User: The target is 2-amino-4-hydroxy-6-hydroxymethyldihydropteridine pyrophosphokinase from the PVC group.

Target sequence: MNVALSLGSNLGDRLQNLRTARARLAGLAEVRVLLGSRVYETEPVDVLPEYAAARFLNAALLVDCQATLEQLAAECHAIEEELGRTRTVERNAPRIIDLDIIFAGALQVNSQVLSVPHPRWATRRFVLAPLADIAPDAVLPGETRTVAEVLLALPPGPEVTMFAIDWS

Starting nanobody, numbered sequentially along the chain: EVQLQESGGGLVQAGGSLRLSCAASGSISSIDWVGWYRQAPGKQREVVAVIFGGGKLYYVDSVKGRFTISRDNAKNTVYLQMNSLKPEDTAVYYCNVISASNLNEQEWGKGTLVTVSS

Computed backbone of the complex, before any changes:
Amino acid sequence: MNVALSLGSNLGDRLQNLRTARARLAGLAEVRVLLGSRVYETEPVDVLPEYAAARFLNAALLVDCQATLEQLAAECHAIEEELGRTRTVERNAPRIIDLDIIFAGALQVNSQVLSVPHPRWATRRFVLAPLADIAPDAVLPGETRTVAEVLLALPPGPEVTMFAIDWS
Amino acid sequence: EVQLQESGGGLVQAGGSLRLSCAASGSISSIDWVGWYRQAPGKQREVVAVIFGGGKLYYVDSVKGRFTISRDNAKNTVYLQMNSLKPEDTAVYYCNVISASNLNEQEWGKGTLVTVSS
């Protein structure tokens, strides 16, 4: 199945963190990277005040995944832990790397550990801009518009700037 | 800052073709996305075609296979080739760009009228 992942990093060597996470995903036996977005620098959203100046790098991957969605989510969490993100109950803690599943074909999952499509995908330019690089024609469950249409209709918001073309 | 001027609109019979051009003043290397929108009388402006910064193309379903968006960076120009025109394609066509330095900022052209008669 085709799965879109959103990646973010706002600590350390942010670009290298994205590259390392991408390489780890590509190393999974049941995962094949199909497309990578460009890398964007973005203002933090919903972060603690002491971290409000820490800008993210954000990117997206489209992958072909032969594993279950639950298995992929578990691998994403393992990569986050390996790269130094502690899974805490604190929302908006600083992140060396964050991996989110945005969509997986037409699947809708809403469990205690996984929500797909990601519940806030349609309101965040830092998700939509990279997603439009890789899947502009996608129509996610719960939406009648394409990714491109949702993105182009967004009101002005937190700054998003193109940072790099290649991060593979 | 980029300024945009559309041209190439006019009156055409159904089944005919037009090529719209959008001349951009300023550095096209600062332009990330380019697109065409249209607004028919009494309707909201809708997207027609976009070239995203990664090079992927988007077309609204009603124009797929008939319209082609392209850009020529050497001429600082964006094009919309419109073939097999239908009366429902009648609208003011606007060119739009989004800056690489701030994806929240859009620049719009002034529009060019396309009228497709039956």
């Amino acid at each position: 199945m085709n799965v879109a992942l959103s990646l973010g990093s706002n600590l350390g060597d942010r670009l290298q963190n994205l590259r390392t996470a991408r390489a780890r995903l590509a190393g999974l036996a049941e995962v094949r990277v199909l497309l990578g977005s460009r890398v964007y620098e973005t203002e933090p959203v919903d972060v603690l005040p002491e971290y409000a100046a820490a800008r993210f790098l954000n990117a997206a991957l489209l992958v072909d995944c032969q594993a279950t969605l639950e298995q992929l989510a578990a691998e994403c969490h393992a990569i986050e832990e390996e790269l130094g993100r502690t899974r805490t109950v604190e929302r908006n803690a600083p992140r060396i790397i964050d991996l989110d599943i945005i969509f997986a074909g037409a699947l809708q999952v809403n469990s205690q550990v996984l929500s797909v499509p990601h519940p806030r995908w349609a309101t965040r330019r830092f998700v939509l801009a990279p997603l439009a690089d890789i899947a502009p024609d996608a129509v996610l469950p719960g939406e009648t518009r394409t990714v491109a249409e949702v993105l182009l209709a967004l009101p002005p918001g937190p700054e998003v700037t193109m940072f790099a073309i290649d991060w593979s | 800052e980029v300024q945009l001027q559309e041209s190439g609109g006019g009156l055409v019979q159904a089944g005919g073709s037009l090529r719209l051009s959008c001349a951009a003043s300023g550095s096209i290397s600062s332009i990330d996305w380019v697109g065409w929108y249209r607004q028919a009388p009494g309707k909201q402006r809708e997207v027609v075609a976009v070239i995203f910064g990664g090079g992927k193309l988007y077309y609204v379903d009603s124009v797929k296979g008939r319209f082609t968006i392209s850009r020529d960076n050497a001429k600082n120009t964006v094009y919309l080739q419109m073939n097999s025109l239908k009366p429902e394609d009648t609208a003011v066509y606007y060119c739009n760009v989004i800056s690489a330095s701030n994806l929240n900022e859009q620049e719009w052209g002034k529009g060019t009228l396309v009228t497709v008669s039956s």

All structures and outcomes here are computed predictions, not laboratory measurements.

Predict the outcome of the nanobody mutations F52L+L103R on complex formation.

Advisor: Complex formation is predicted to be disfavoured, so the starting design remains the baseline. In the binder's CDR2, F52 rests against target A132, P136 and A148. In CDR3, L103 contacts target Y40 and V160, with a backbone hydrogen bond to the latter. The mutant has no reliable pose. Shrinking one hydrophobic side chain and charging another could each hurt.

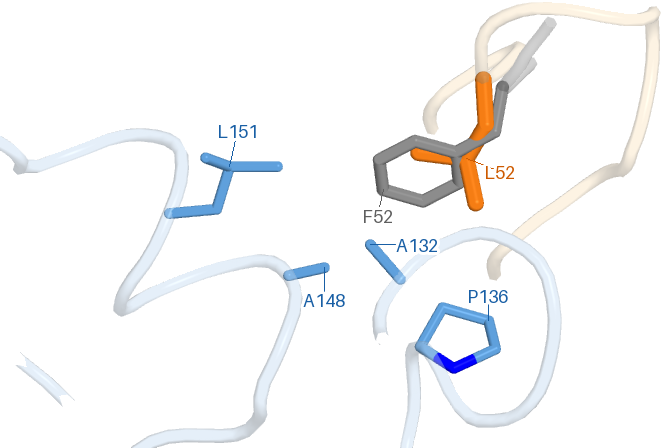
F52L beside target A132, P136, A148 and L151, with the old side chain gray, the new one orange and target residues blue. The close-ups each come from a single predicted structure, whose polar contacts are dashed; only those that persist from model to model count as bonds in the text.

User: Can I order F52H+N102D without worrying about losing binding?

Advisor: No, predicted binding drops. The binder's F52 becomes more polar, while its CDR3 residue N102, which only grazes target E159 and V160, becomes acidic. Poorer packing or charge repulsion is plausible, but there is no dependable pose to distinguish them.

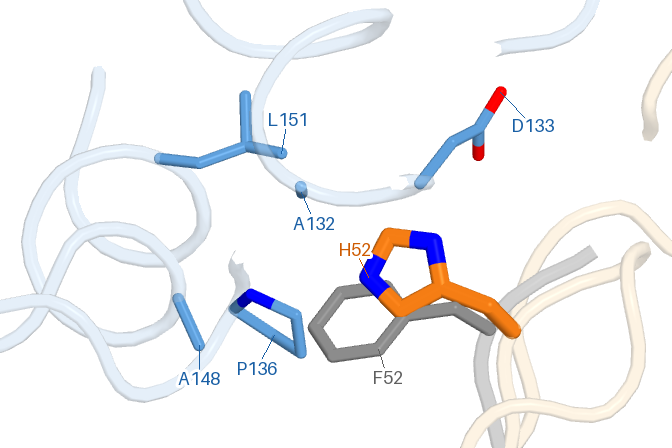
F52H laid onto the baseline pose, near target A132, P136 and A148.

User: Does K56T+S101H sacrifice binding strength?

Advisor: No, predicted strength improves, and this becomes the baseline. In CDR2, K56 lies against target D133, I134 and P136. The shorter threonine keeps the D133 and P136 contacts and adds a hydrogen bond to the D133 backbone. Binder Y58 also gains contact with target P136 and D137 and a hydrogen bond to T146. Position 101 in CDR3 only skims the target before and after, but neither mutation can take sole credit.

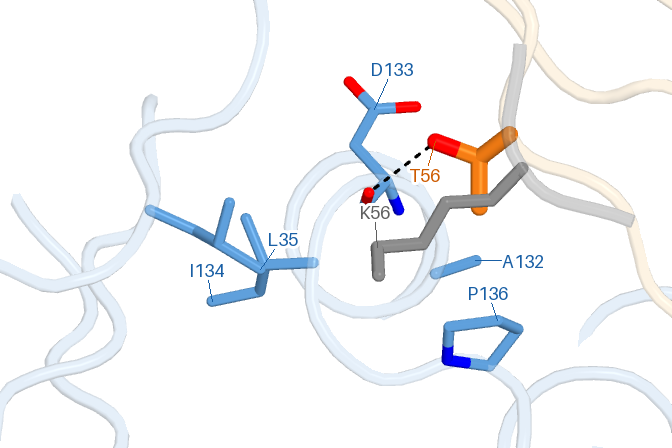
K56T beside target D133, I134 and P136.

User: What does Y58N do to complex formation?

Advisor: It is predicted to be strongly disfavoured. In CDR2, Y58 spans target P136, D137, T146, A148 and E149, hydrogen bonding to T146 and E149. The mutant cannot be placed reliably, probably because asparagine is too small to cover that patch.

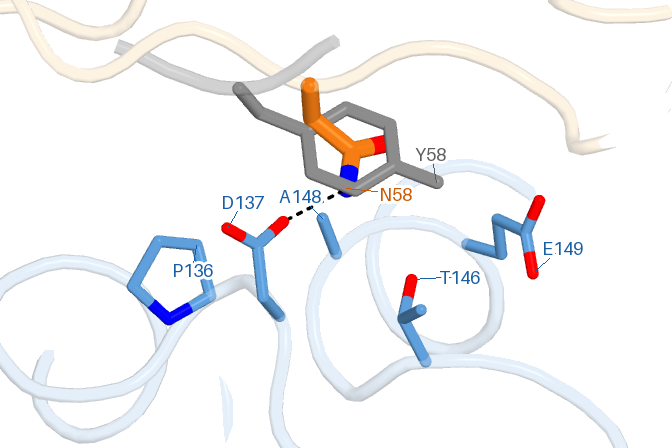
Y58N beside target P136, D137, T146, A148 and E149.

User: Can I order Y59H without losing binding?

Advisor: Yes, binding is expected to improve, and Y59H joins the baseline. This CDR2 position only brushes target D137 with either side chain, so the contacts do not explain the gain.

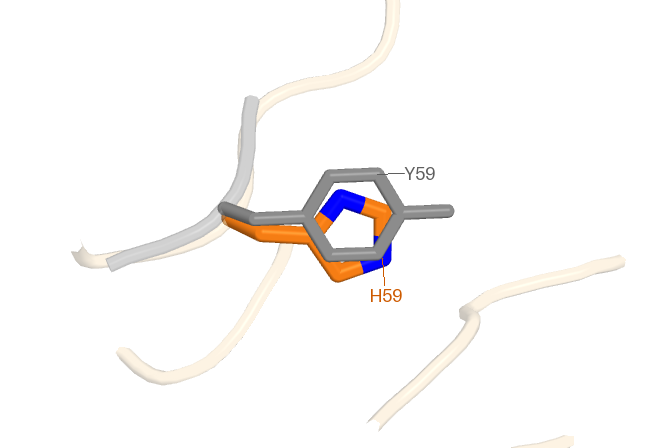
Y59H, with no target residue close enough to be drawn.

User: Does G54A+Y58H cost binding strength?

Advisor: Yes, predicted strength falls. In CDR2, alanine meets target R38 and D133, where glycine hardly reaches R38. Binder H58 trades a hydrogen bond to target T146 for one to D137 and loses P136, while framework K64 loses its salt bridge to target D137. Removing the tyrosine may be the cause, as Y58N suggests, but this pair cannot establish that.

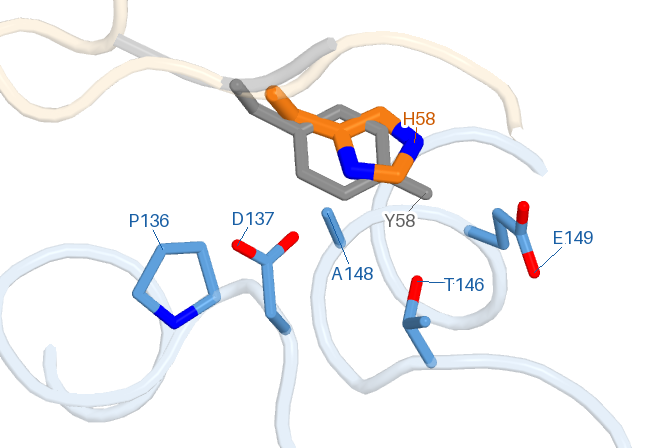
Y58H beside target P136, D137, T146, A148 and E149.

User: Predict the effect of G54L on complex formation.

Advisor: It is predicted to be strongly favoured, and G54L enters the baseline. Leucine settles against target S37 and R38, probably covering surface that glycine leaves open. Binder F52 gains contact with target P136, and the backbones of binder G53 and H101 gain hydrogen bonds to target D133 and T161, respectively.

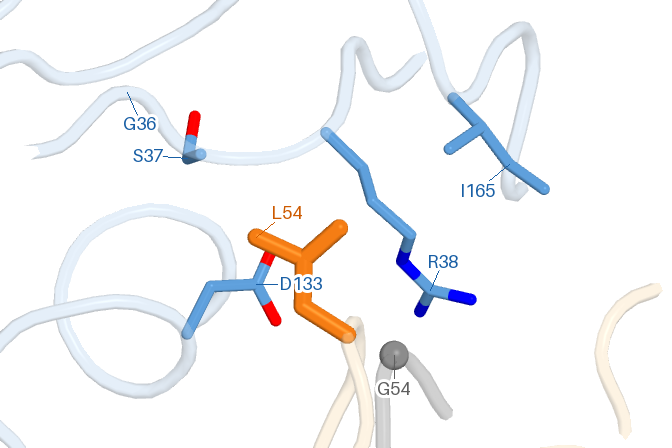
G54L beside target G36, S37, R38 and D133.

User: Is N104L safe to order if I want to keep binding?

Advisor: No, predicted binding drops sharply. In CDR3, N104 hydrogen bonds to target R125 and the G157 backbone and touches P156. Leucine merely leans on R125, suggesting that this site needs a polar side chain. Despite new contacts from binder I31 and W33, the salt bridge from binder D32 to target R38 disappears, as does the bond from binder H101 to target T161.

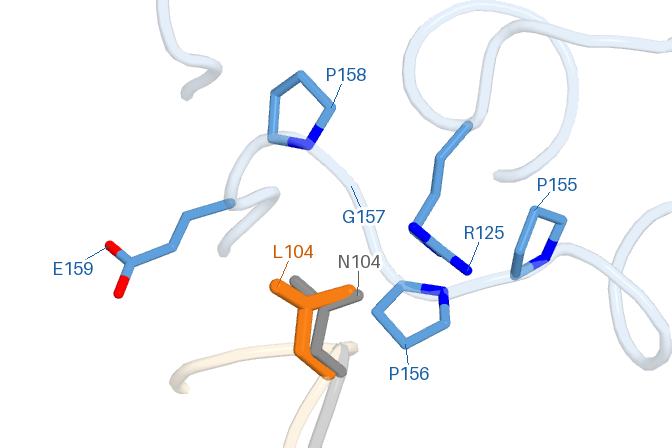
N104L beside target R125, P156 and G157.

User: Does T56K+N102I sacrifice binding strength?

Advisor: Yes, the predicted loss is large, and no trustworthy pose emerges. Restoring lysine removes the threonine that bonds to the target's D133 backbone, while isoleucine puts a hydrophobic group where binder N102 meets target E159. Either could contribute.

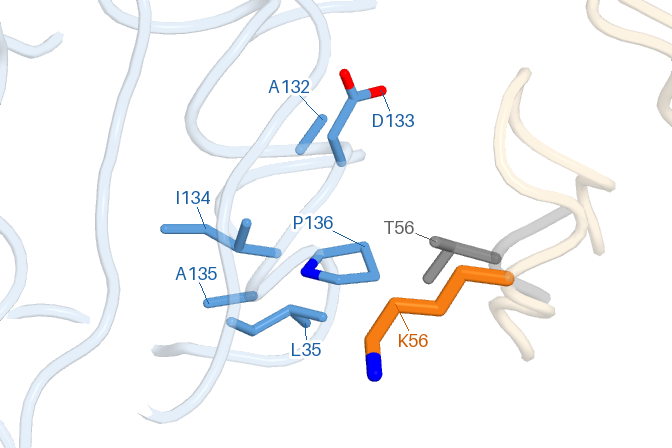
T56K beside target D133, I134 and P136.

User: How does N102S affect complex formation?

Advisor: It is predicted to be disfavoured. Serine replaces asparagine's packing against target E159 with a hydrogen bond, and binder I31, L103 and N104 gain contacts. However, binder D32 loses its salt bridge to target R38, which may outweigh those additions.

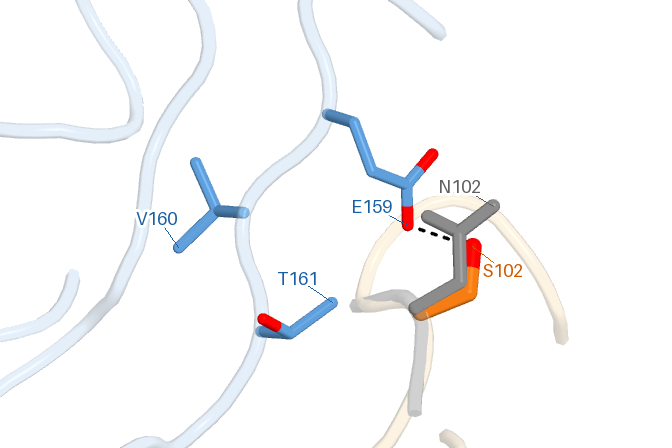
N102S beside target E159, V160 and T161.

User: Can I order W33L+H101Q and expect to keep binding?

Advisor: No, predicted binding falls steeply. In CDR1, W33 sits against target A129 and L151, whereas leucine just grazes R38. Binder Q101 lacks the backbone hydrogen bond to target T161, and binder D32 again loses its salt bridge. Losing the broad indole ring may matter, though the mutations' effects cannot be separated.

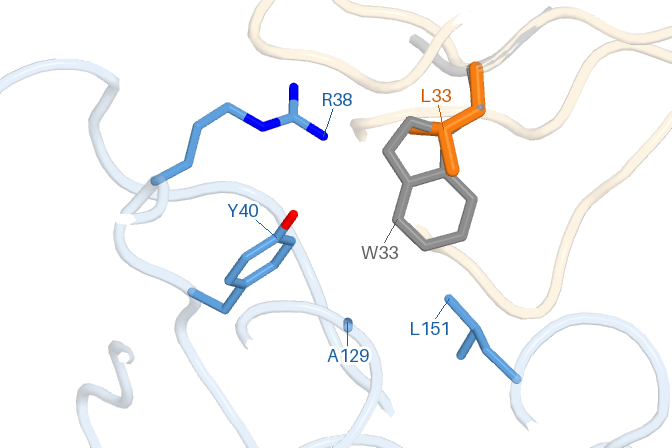
W33L beside target R38, Y40, A129 and L151.

User: Does N104D give up binding strength?

Advisor: Yes, modelled strength is much lower. Aspartate forms a salt bridge with target R125 and keeps the P156 and G157 contacts, so the local contacts do not explain the loss. Elsewhere, binder D32, H101 and N102 lose their respective interactions with target R38, T161 and E159. A negative charge near E159 may unsettle the loop.

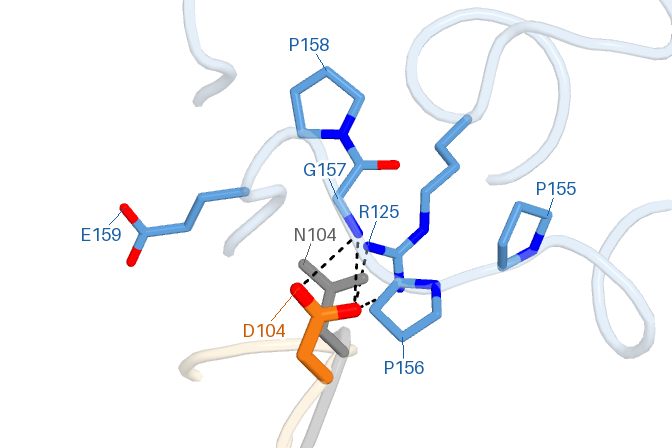
N104D beside target R125, P156, G157 and E159.

User: Predict the outcome of G53K on complex formation.

Advisor: It is predicted to be strongly disfavoured. The backbone of this CDR2 glycine hydrogen bonds to target D133. Lysine instead presses against D133 and bonds to the target's G36 backbone, while binder D32 loses its salt bridge and H101 its hydrogen bond. Making room for a long side chain may shift the binder.

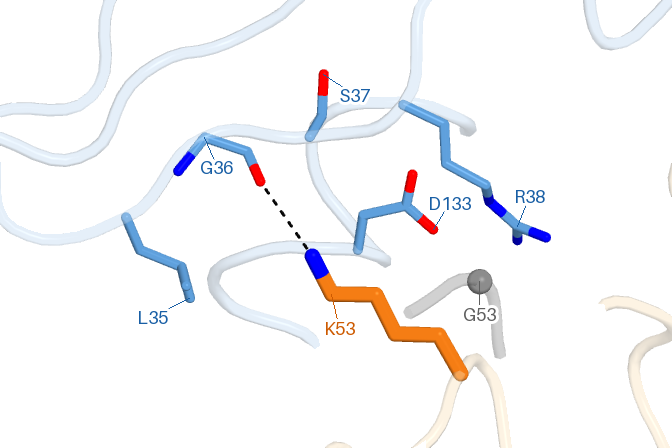
G53K beside target G36, R38 and D133.

User: Can I order F52P+Y58E without risking binding?

Advisor: No, binding is expected to drop greatly, and the pose is uncertain. Both binder rings covering target P136 and A148 are removed. Proline may also distort CDR2, and glutamate may be repelled by target D137 and E149.

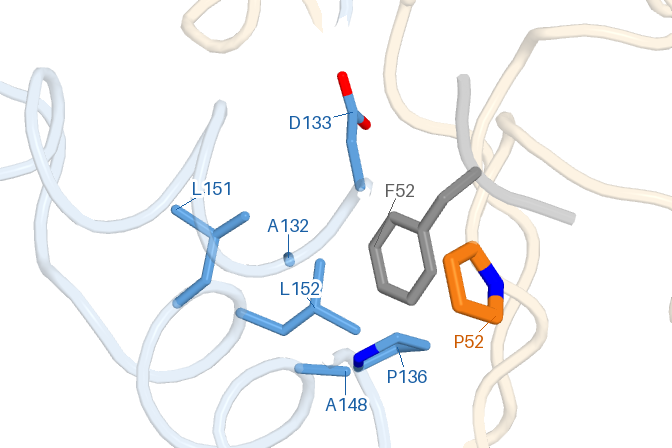
F52P beside target A132, P136, A148 and L152.

User: Does F52Q+L103I sacrifice binding strength?

Advisor: Yes, predicted strength falls heavily, with no convincing pose. Glutamine brings a polar amide to the hydrophobic patch of target A132, P136, A148 and L152. Isoleucine branches closer to the backbone than leucine and may fit target Y40 and V160 less well. Neither effect is isolated.

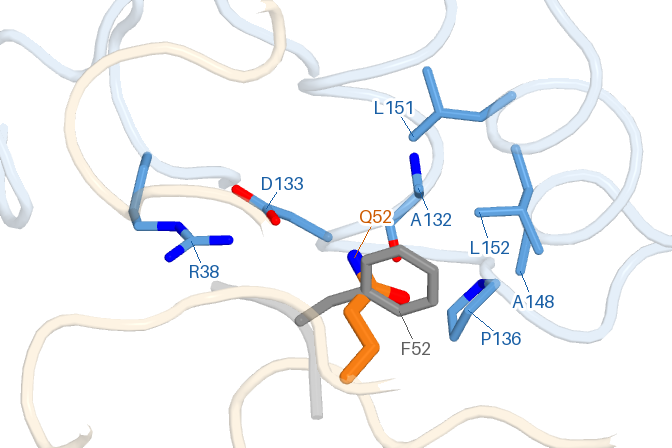
F52Q beside target A132, P136, A148 and L152.

User: Which design is best overall, and what does this target want from a binder?

Advisor: The best carries G54L+K56T+Y59H+S101H. It is predicted to bind far better than the start, with a confidently modelled interface.

Final sequence: EVQLQESGGGLVQAGGSLRLSCAASGSISSIDWVGWYRQAPGKQREVVAVIFGLGTLYHVDSVKGRFTISRDNAKNTVYLQMNSLKPEDTAVYYCNVISAHNLNEQEWGKGTLVTVSS

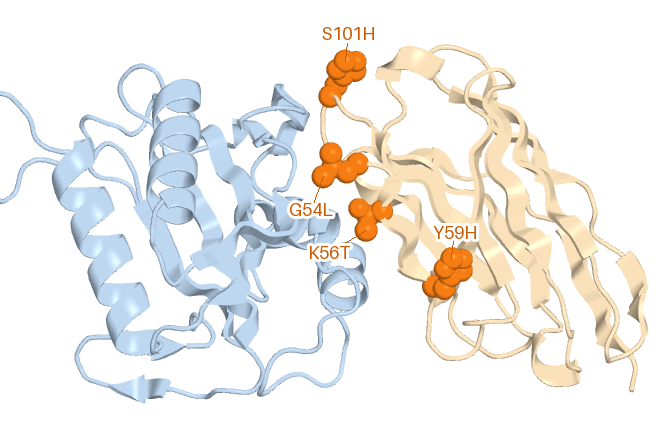
The final complex, with the target pale blue, the binder pale orange and the side chains of G54L+K56T+Y59H+S101H as orange spheres.

The predictions favour aromatic binder residues against the target's helices and neighbouring loops: W33 on A129 and L151, F52 on A132, P136, A148 and L152, and Y58 bonding to T146 and E149. Of these, only Y58 is changed alone. In CDR2, they also favour glycine at 53 and leucine at 54, the latter against target S37 and R38. Binder T56 and H101 are supported as a pair, while H59 helps for unclear reasons.

In CDR3, the preferred arrangement pairs the backbones of A100 and L103 with target M162 and V160, with neutral amides at binder positions 102 and 104. Binder D32 and K64 supply salt bridges to target R38 and D137.

The predictions argue against shrinking the binder's aromatics, putting a long charged side chain at 53, or making 104 hydrophobic or acidic. They also disfavour mutants that gain a local bond while losing the salt bridge between binder D32 and target R38.